A binder for this site had to cover greasy side chains while also satisfying the polar groups around them. The surface, on the UPF0235 protein CMJ48_09135 from a Planctomycetaceae bacterium, combined strand-borne valines and a leucine with hydroxyls, carboxylates and exposed loop backbone. The binding effects described here, however reasonable, were computed along with the structures, and none was measured.

Target sequence: MLNLEATQAGAVLPVRAQPKARKNGVTGTHDGRLRVAVTQAPEKGKANAAIVKLLAKQLKLKASQVSLVAGETSPRKKFLIEGVSLEAVRKRVEELLS

Starting nanobody, numbered sequentially like the target: QVQLVESGGGLVQAGGSLRLSCAASGASLRFVKRTWFRQAPGKEREFVAAVFSSYGSTTYLPSVKGRFTISRDNAKNTVYLQMSSLKPEDTAVYYCGGVAVVSGDSIEPKRYWGQGTQVTVSS

In silico complex, binder last:
């Protein structure tokens, strides 16, 4: 379902982004990616910053623990999650979507 | 071979200032985050500050916010930590670090660390 990847630097979380949404939110999964909506405009820097903040808040992480590592200009993005295990990330995402 | 090299540490009296530098060399990497950590004797390594490349935002350990400033010079592949109003509690080995990907849409982010530079703040 969600295609989390373990790496030496942490867990990599694949995301499908939707900028210019009516509200921010984690809205489900699609093709192994977490669907994430943000209200910010599609200029890649603004939407990316908003997604980092949303993920940190929703997954109960500090902003320093969340980094965009791939897909800066693509709706298909990958974020590194540091300081928690892959299993912890999976459980927190499951709780969000339950 | 990637190297992160810190410099600028030393001995300073309380209330003083230091500027740390961290140069990255060895290979062309795309850093997505540059960080400073510190470790005092007998304590665990502590996050101090980070700067993110995608939007330039910064984050700080609350106890240093307003006193320390992280910045970067992309042309020199260097990150800085300006430290002001230093306190004895800031005494530690300061390490720079970062998360980088090898060119393109790599899914294998790697974390890099320097060897550290000592900062000693006397009362």
């Amino acid at each position: 379902m969600l295609n989390l990847e373990a790496t030496q630097a942490g867990a990599v979380l694949p995301v499908r982004a939707q900028p210019k949404a009516r509200k921010n939110g984690v809205t489900g999964t699609h093709d192994g990616r977490l669907r994430v909506a943000v209200t910010q405009a599609p200029e890649k820097g603004k939407a990316n910053a908003a997604i980092v903040k949303l993920l940190a808040k929703q997954l109960k992480l500090k902003a320093s623990q969340v980094s965009l590592v791939a897909g800066e200009t693509s709706p298909r993005k990958k974020f590194l999650i540091e300081g928690v295990s892959l299993e912890a990330v999976r459980k927190r995402v499951e709780e969000l979507l339950s | 071979q990637v190297q992160l090299v810190e410099s600028g540490g030393g001995l300073v009296q309380a209330g003083g200032s230091l500027r740390l530098s961290c140069a990255a060399s060895g290979a062309s990497l795309r850093f997505v985050k540059r960080t400073w950590f510190r470790q005092a004797p007998g304590k665990e390594r502590e996050f101090v500050a980070a700067v993110f490349s995608s939007y330039g935002s910064t984050t700080y350990l609350p106890s240093v916010k307003g006193r320390f400033t992280i910045s970067r010079d992309n042309a020199k592949n260097t990150v800085y930590l300006q430290m002001s109003s230093l306190k004895p509690e800031d005494t530690a080995v300061y390490y720079c670090g970062g998360v980088a990907v090898v060119s393109g849409d790599s899914i294998e982010p790697k974390r890099y660390w320097g060897q550290g530079t000592q900062v000693t703040v006397s009362s």

Initially, the binder's CDR1 laid Val32 against target Val69, while its Lys33 formed a salt bridge with target Glu82 and a hydrogen bond to the Ser64 backbone. Binder Phe47 and Phe52 rested on that same serine. In CDR3, Pro109 covered a largely nonpolar patch of target Thr7, Val12, Val69 and Leu80, and binder Arg111 also paired with Glu82. Each variant was built from, and compared with, the best design so far, called the working design.

The variant p.Lys33Thr + p.Ser54Lys ranked far lower and yielded no reliable pose. Threonine lacked the charge and reach with which binder Lys33 had engaged target Glu82 and Ser64. That was a plausible cause, although the new CDR2 lysine, replacing a serine that grazed target Leu68 and Glu72, could have contributed.

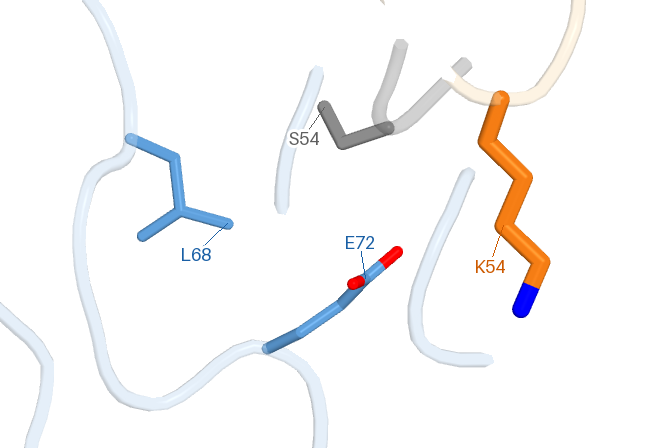
Binder p.Ser54Lys is laid onto the earlier pose near target Leu68 and Glu72, with the old side chain gray, the new one orange and target residues blue. Here and below, any dashes link polar atoms that lie close in one sampled model; only those that persist from model to model count as bonds in the text.

With p.Phe52Trp + p.Pro109Val, the modelled interface improved. The larger CDR2 ring kept target Ser64 and Ser67, reached helical Ala63, and added hydrogen bonds to Ser67 and the Val66 backbone. Binder Val109 gave up target Val12 but made backbone hydrogen bonds with Thr7, Gln8 and Ala9. Both new residues supplied an NH donor that their predecessors lacked, so either may have helped. This became the working design.

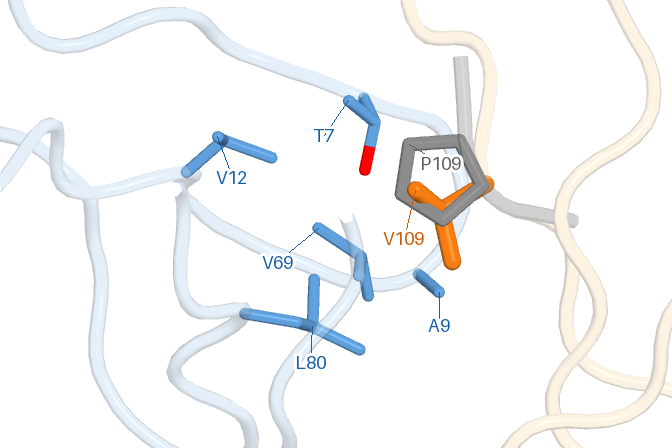
Binder p.Pro109Val is shown with target Thr7, Ala9, Val12, Val69 and Leu80.

The CDR3 pair p.Ile107Leu + p.Lys110Ser was predicted to be harmless, with no clear gain. Leucine settled against target Val12 and Lys78, which isoleucine had only brushed, while serine gave up most of the lysine's contact with target Gln8. These small effects may have cancelled, and neither substitution was kept.

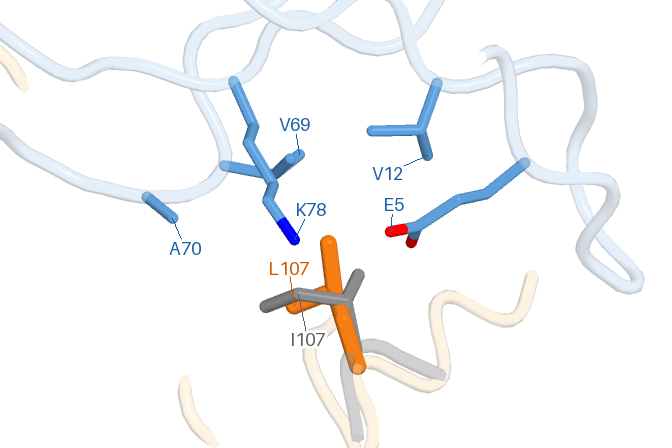
Binder p.Ile107Leu is shown with target Glu5, Val12, Val69, Ala70 and Lys78.

Next, p.Ser54Asn + p.Val99Ile + p.Val109Tyr outperformed the working design in silico and replaced it. The longer Asn54 hydrogen-bonded to target Glu72, and the extra carbon of Ile99 firmed up glancing contacts with target Ala9, Leu80 and Glu82. Tyr109 recovered target Val12 while preserving the backbone pairing with Gln8 and Ala9. Fuller coverage apparently outweighed the loss of hydrogen bonds from binder Arg30 and Trp52 to the target backbone, though no single substitution could be credited.

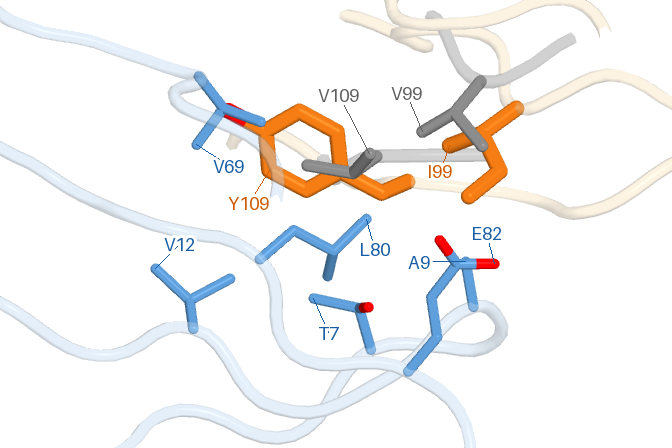
Binder p.Val109Tyr + p.Val99Ile is shown with target Thr7, Ala9, Val12, Val69, Leu80 and Glu82.

The combination p.Ser103Tyr + p.Tyr109Val ranked lower and was dropped. Binder position 103, previously without a lasting contact, now only skimmed target Val69. Valine at 109 lost target Val12 and the backbone bond to Gln8, and neighbouring Glu108 let go of target Thr7 and Gln8. A looser fit along this target loop may have explained the decline.

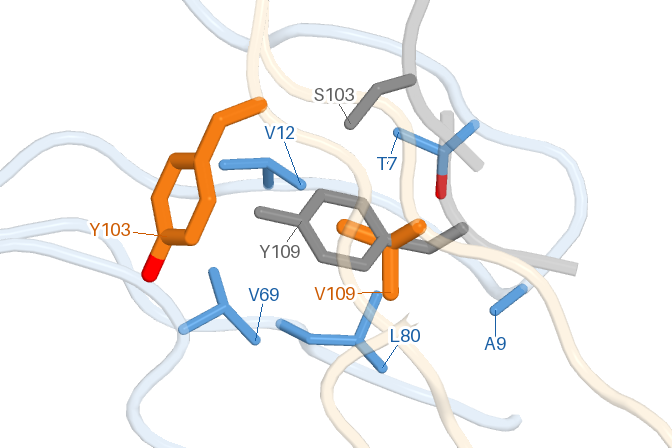
Binder p.Tyr109Val + p.Ser103Tyr is shown with target Thr7, Ala9, Val12, Val69 and Leu80.

After p.Asn54Ile + p.Tyr109Gly, the modelled interface deteriorated sharply. Isoleucine lay against target Leu68 and Glu72 but could not hydrogen-bond to the carboxylate. Glycine retained only a backbone bond to target Ala9, abandoning the patch that tyrosine had covered. New contacts from binder Val101 and Ile107 to target Val69 evidently did not compensate.

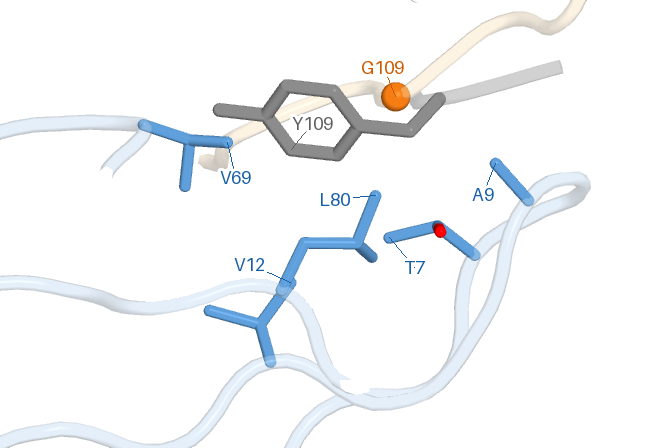
Binder p.Tyr109Gly is shown with target Thr7, Ala9, Val12, Val69 and Leu80.

The pair p.Val32Phe + p.Tyr109Arg was predicted to be very harmful, and the binder could not be placed with confidence. Both original residues had touched target Val69. Phenylalanine may have crowded it, while arginine would have brought a charge onto a surface poorly suited to solvating one.

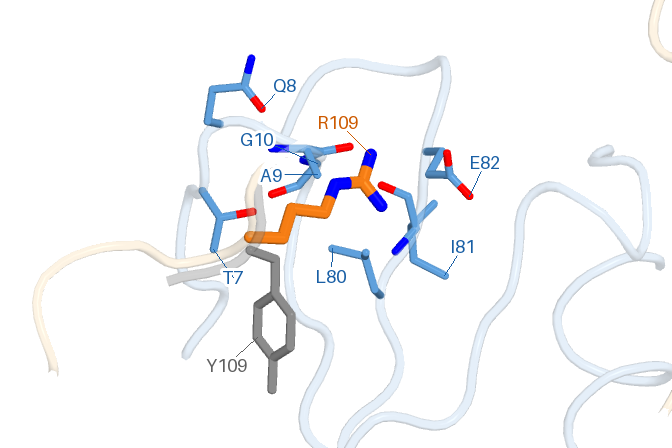
Binder p.Tyr109Arg is laid onto the earlier pose near target Thr7, Gln8, Ala9, Leu80 and Glu82.

In silico, p.Val32Gly + p.Ile99Phe + p.Tyr109Arg underperformed badly, with no trustworthy pose. Glycine removed the side chain that had met target Val69, and phenylalanine demanded more room beside target Ala9 and Leu80. Arg109 was shared with the preceding variant, making it a suspect without isolating it.

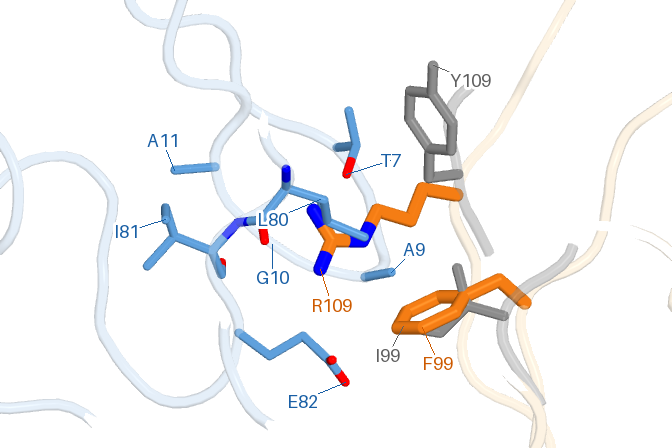
Binder p.Tyr109Arg + p.Ile99Phe is laid onto the earlier pose near target Thr7, Ala9, Leu80 and Glu82.

The variant p.Lys33Phe + p.Tyr109Asp ranked far lower, its binding mode unresolved. It put a nonpolar ring where lysine had paired with target Glu82, and a carboxylate where tyrosine had covered target Val12, Val69 and Leu80. Either mismatch might have sufficed.

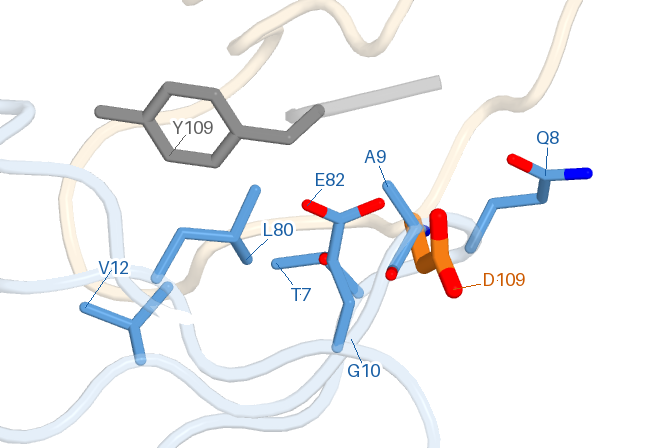
Binder p.Tyr109Asp is laid onto the earlier pose near target Thr7, Ala9, Val12, Leu80 and Glu82.

For p.Lys33Ile + p.Arg111Lys, the prediction was severe harm, and no dependable complex emerged. Both of the binder's partners for target Glu82 had changed. Isoleucine could not form a salt bridge, and lysine at 111, though still positive, lacked the broad guanidinium group that may have let arginine engage Glu82 and the target's Ala9 backbone together.

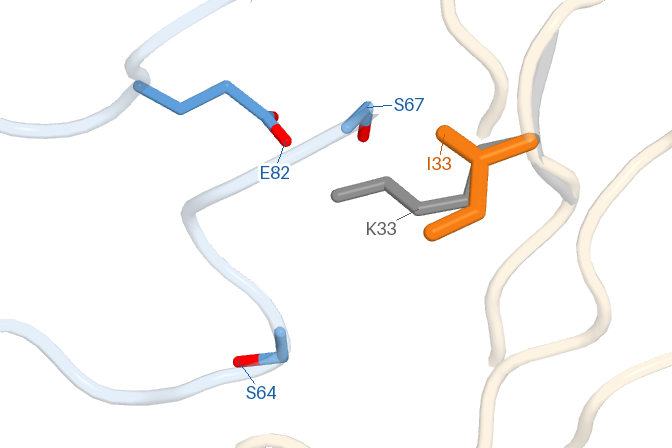
Binder p.Lys33Ile is laid onto the earlier pose near target Ser64, Ser67 and Glu82.

With p.Val32Leu + p.Lys33Arg, the modelled interface deteriorated greatly and the pose became uncertain. Both substitutions conserved chemical class while adding bulk. The result suggested a tight fit for CDR1, either against target Val69 or between target Ser64 and Glu82, where positive charge alone might not have been enough.

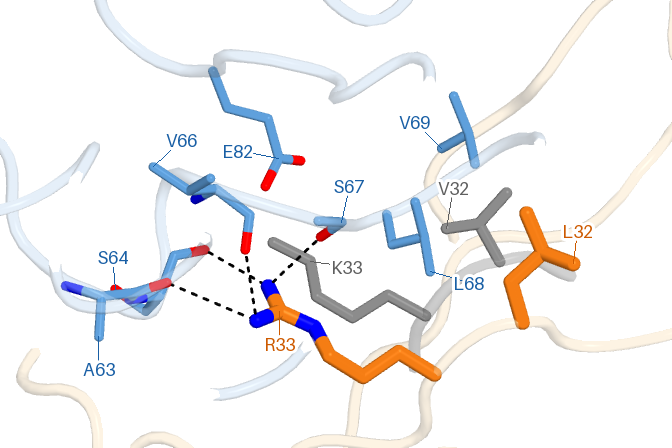
Binder p.Lys33Arg + p.Val32Leu is shown with target Ser64, Ser67, Val69 and Glu82.

The triple substitution p.Tyr55Asp + p.Glu108Arg + p.Tyr109Val ranked about level with the working design and was not adopted. Binder position 55 left target Leu68, and Arg108 lost the glutamate's contacts with target Thr7 and Gln8. Val109 still covered target Thr7, Val69 and Leu80, but without Val12 or the backbone pairing. The contacts did not explain why these losses cost so little.

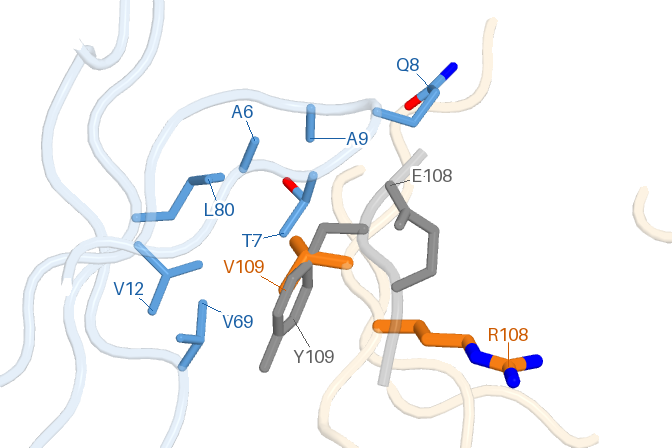
Binder p.Tyr109Val + p.Glu108Arg is shown with target Thr7, Gln8, Ala9, Val12, Val69 and Leu80.

Introducing p.Asn54Trp + p.Glu108Leu was predicted to be strongly harmful. Tryptophan leaned on target Leu68 and Glu72 without the asparagine's hydrogen bond, Leu108 disengaged from the target, and binder Tyr109 slipped off target Leu80. Since the Arg108 variant had tolerated similar losses at 108, bulk at 54 seemed the likelier problem, though this remained an inference.

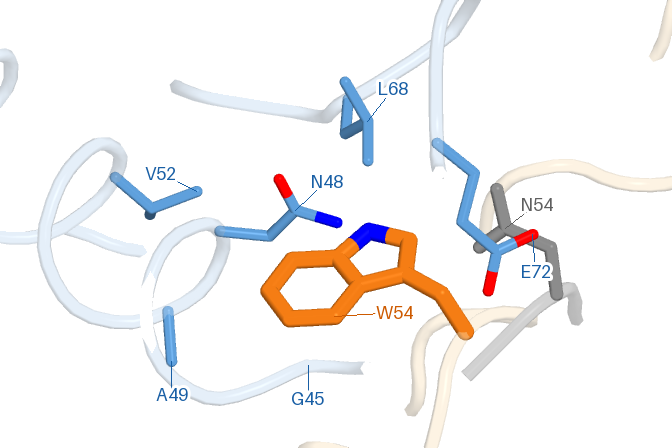
Binder p.Asn54Trp is shown with target Asn48, Ala49, Val52, Leu68 and Glu72.

The variant p.Lys33Tyr + p.Asn54Lys underperformed heavily in silico and gave no credible placement. Lysine at 54 might in principle have paired with target Glu72, as asparagine had through a hydrogen bond. Tyrosine at 33, however, could not preserve the salt bridge to target Glu82.

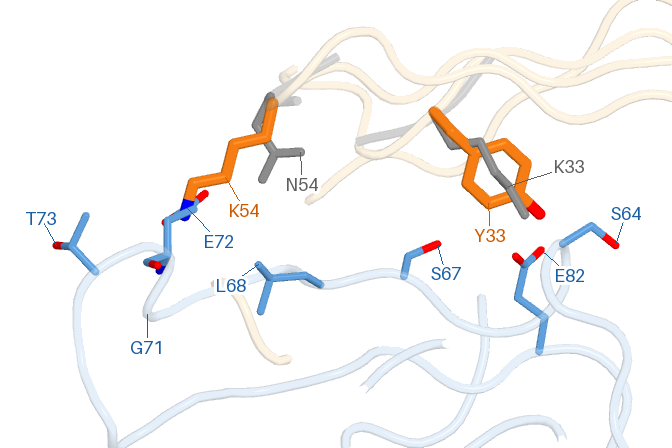
Binder p.Lys33Tyr + p.Asn54Lys is laid onto the earlier pose near target Ser64, Leu68, Glu72 and Glu82.

A much lower rank followed p.Glu108Gln + p.Tyr109Asp, with the binder's position left in doubt. Glutamine roughly preserved the shape of the glutamate beside target Thr7 and Gln8. Aspartate was the more drastic change, probably because a short, charged side chain was costly to bury against target Val12, Val69 and Leu80.

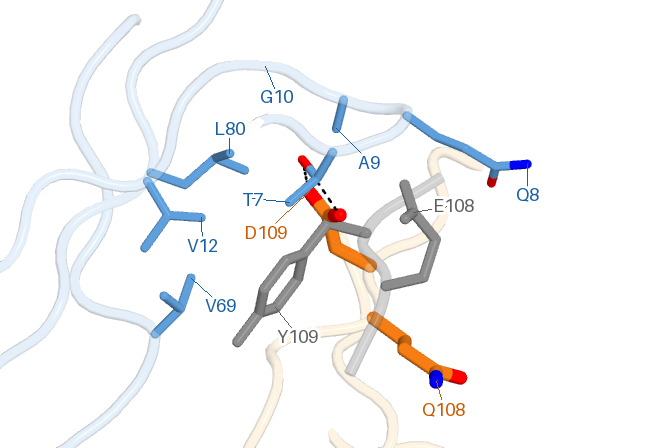
Binder p.Tyr109Asp + p.Glu108Gln is shown with target Thr7, Gln8, Val12, Val69 and Leu80.

Under p.Tyr109Gln + p.Arg111Trp, the modelled interface deteriorated drastically, leaving no convincing pose. A polar amide replaced the ring over the target's nonpolar patch, and tryptophan removed the charge that binder Arg111 had offered target Glu82. Their separate costs could not be distinguished.

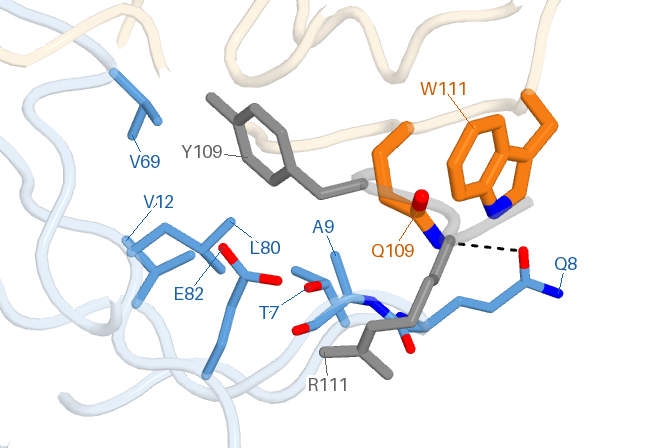
Binder p.Tyr109Gln + p.Arg111Trp is shown with target Gln8, Ala9, Val12, Val69, Leu80 and Glu82.

The CDR2 pair p.Tyr55Asp + p.Thr59Leu was predicted to be helpful and became the working design. Asp55 surrendered the tyrosine's contact with target Leu68 and only grazed Glu72. Leu59 reached the target's helical Ala63 and Ser64, where threonine had made no persistent contact. That added coverage offered the simpler explanation, but Asp55 had also appeared in the variant that held level despite losing contacts, so it too may have helped.

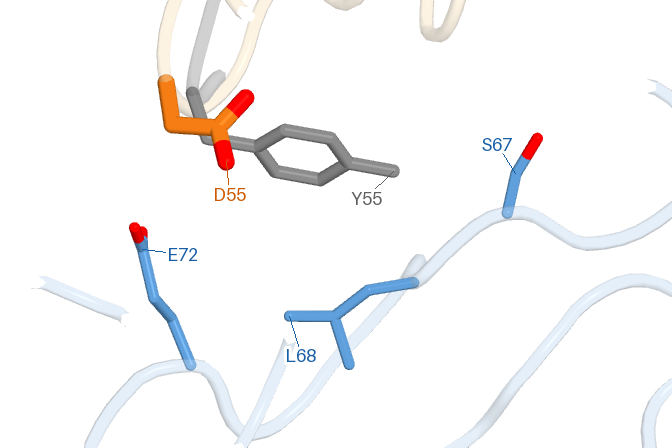
Binder p.Tyr55Asp is shown with target Ser67, Leu68 and Glu72.

The variant p.Leu59Phe + p.Ile99Met + p.Tyr109Met ranked far lower, and its docking was unreliable. All the new side chains were hydrophobic, so greasiness alone was insufficient. Phenylalanine may have fitted poorly against target Ala63 and Ser64, or the flexible methionines may have failed to reproduce the fit of isoleucine and tyrosine around target Leu80.

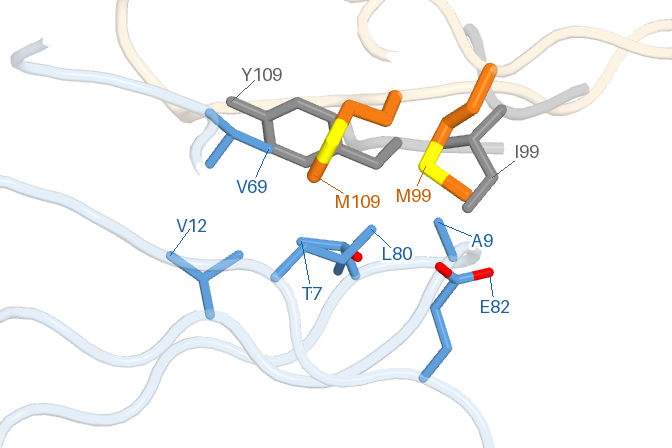
Binder p.Tyr109Met + p.Ile99Met is shown with target Thr7, Ala9, Val12, Val69, Leu80 and Glu82.

With p.Ile99Asp + p.Tyr109Asn, the design underperformed severely in silico and had no well-defined pose. Both residues that had covered target Leu80 became short and polar, and Asp99 would also have faced likely repulsion from target Glu82.

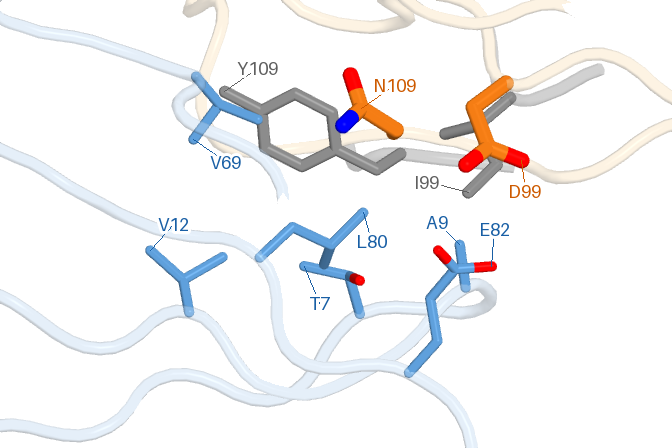
Binder p.Tyr109Asn + p.Ile99Asp is laid onto the earlier pose near target Ala9, Val12, Val69, Leu80 and Glu82.

The best design overall carried p.Phe52Trp + p.Ser54Asn + p.Tyr55Asp + p.Thr59Leu + p.Val99Ile + p.Pro109Tyr. It ranked far higher than the start, with a confidently predicted interface.

Final sequence: QVQLVESGGGLVQAGGSLRLSCAASGASLRFVKRTWFRQAPGKEREFVAAVWSNDGSTLYLPSVKGRFTISRDNAKNTVYLQMSSLKPEDTAVYYCGGIAVVSGDSIEYKRYWGQGTQVTVSS

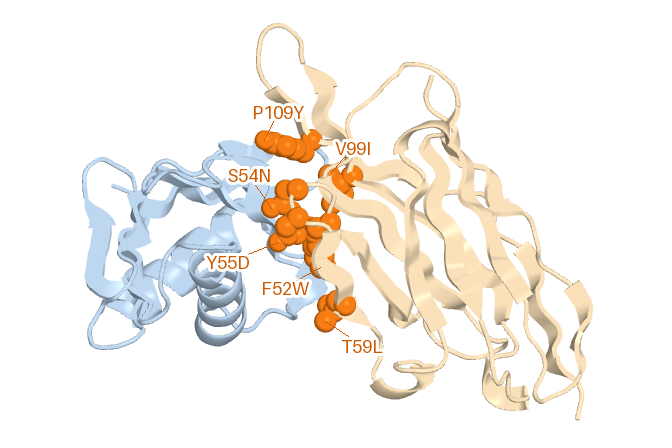
The whole final complex is shown with the target pale blue, the binder pale orange and the side chains that differ from the start as orange spheres.

The predictions favored a binder that covered target Thr7, Val12, Val69 and Leu80 with Tyr109, flanked by the branched side chains of Val32 and Ile99. Valine was a workable alternative at 109. Binder residues 108 to 111 followed the target's Thr7 to Ala9 segment, largely through hydrogen bonds to its backbone, while binder Lys33 and Arg111 supplied positive charge to target Glu82. Around the target's Ala63, Ser64 and Ser67, the favored binder residues were Trp52, with its hydrogen bond to Ser67, Leu59 and the unchanged Phe47. Binder position 54 did best small and polar, although its bond to target Glu72 was not among the final design's main contacts.

The predictions disfavored replacing binder Lys33 or Arg111, even conservatively, resizing Val32, putting large side chains at 54, or placing glycine, methionine, charged residues or small amides at 109. Because substitutions always came in groups, these cautions rested on patterns across variants. Together they pointed to closely fitted nonpolar side chains over the target's strands, with hydrogen bonds and positive charge at their edges.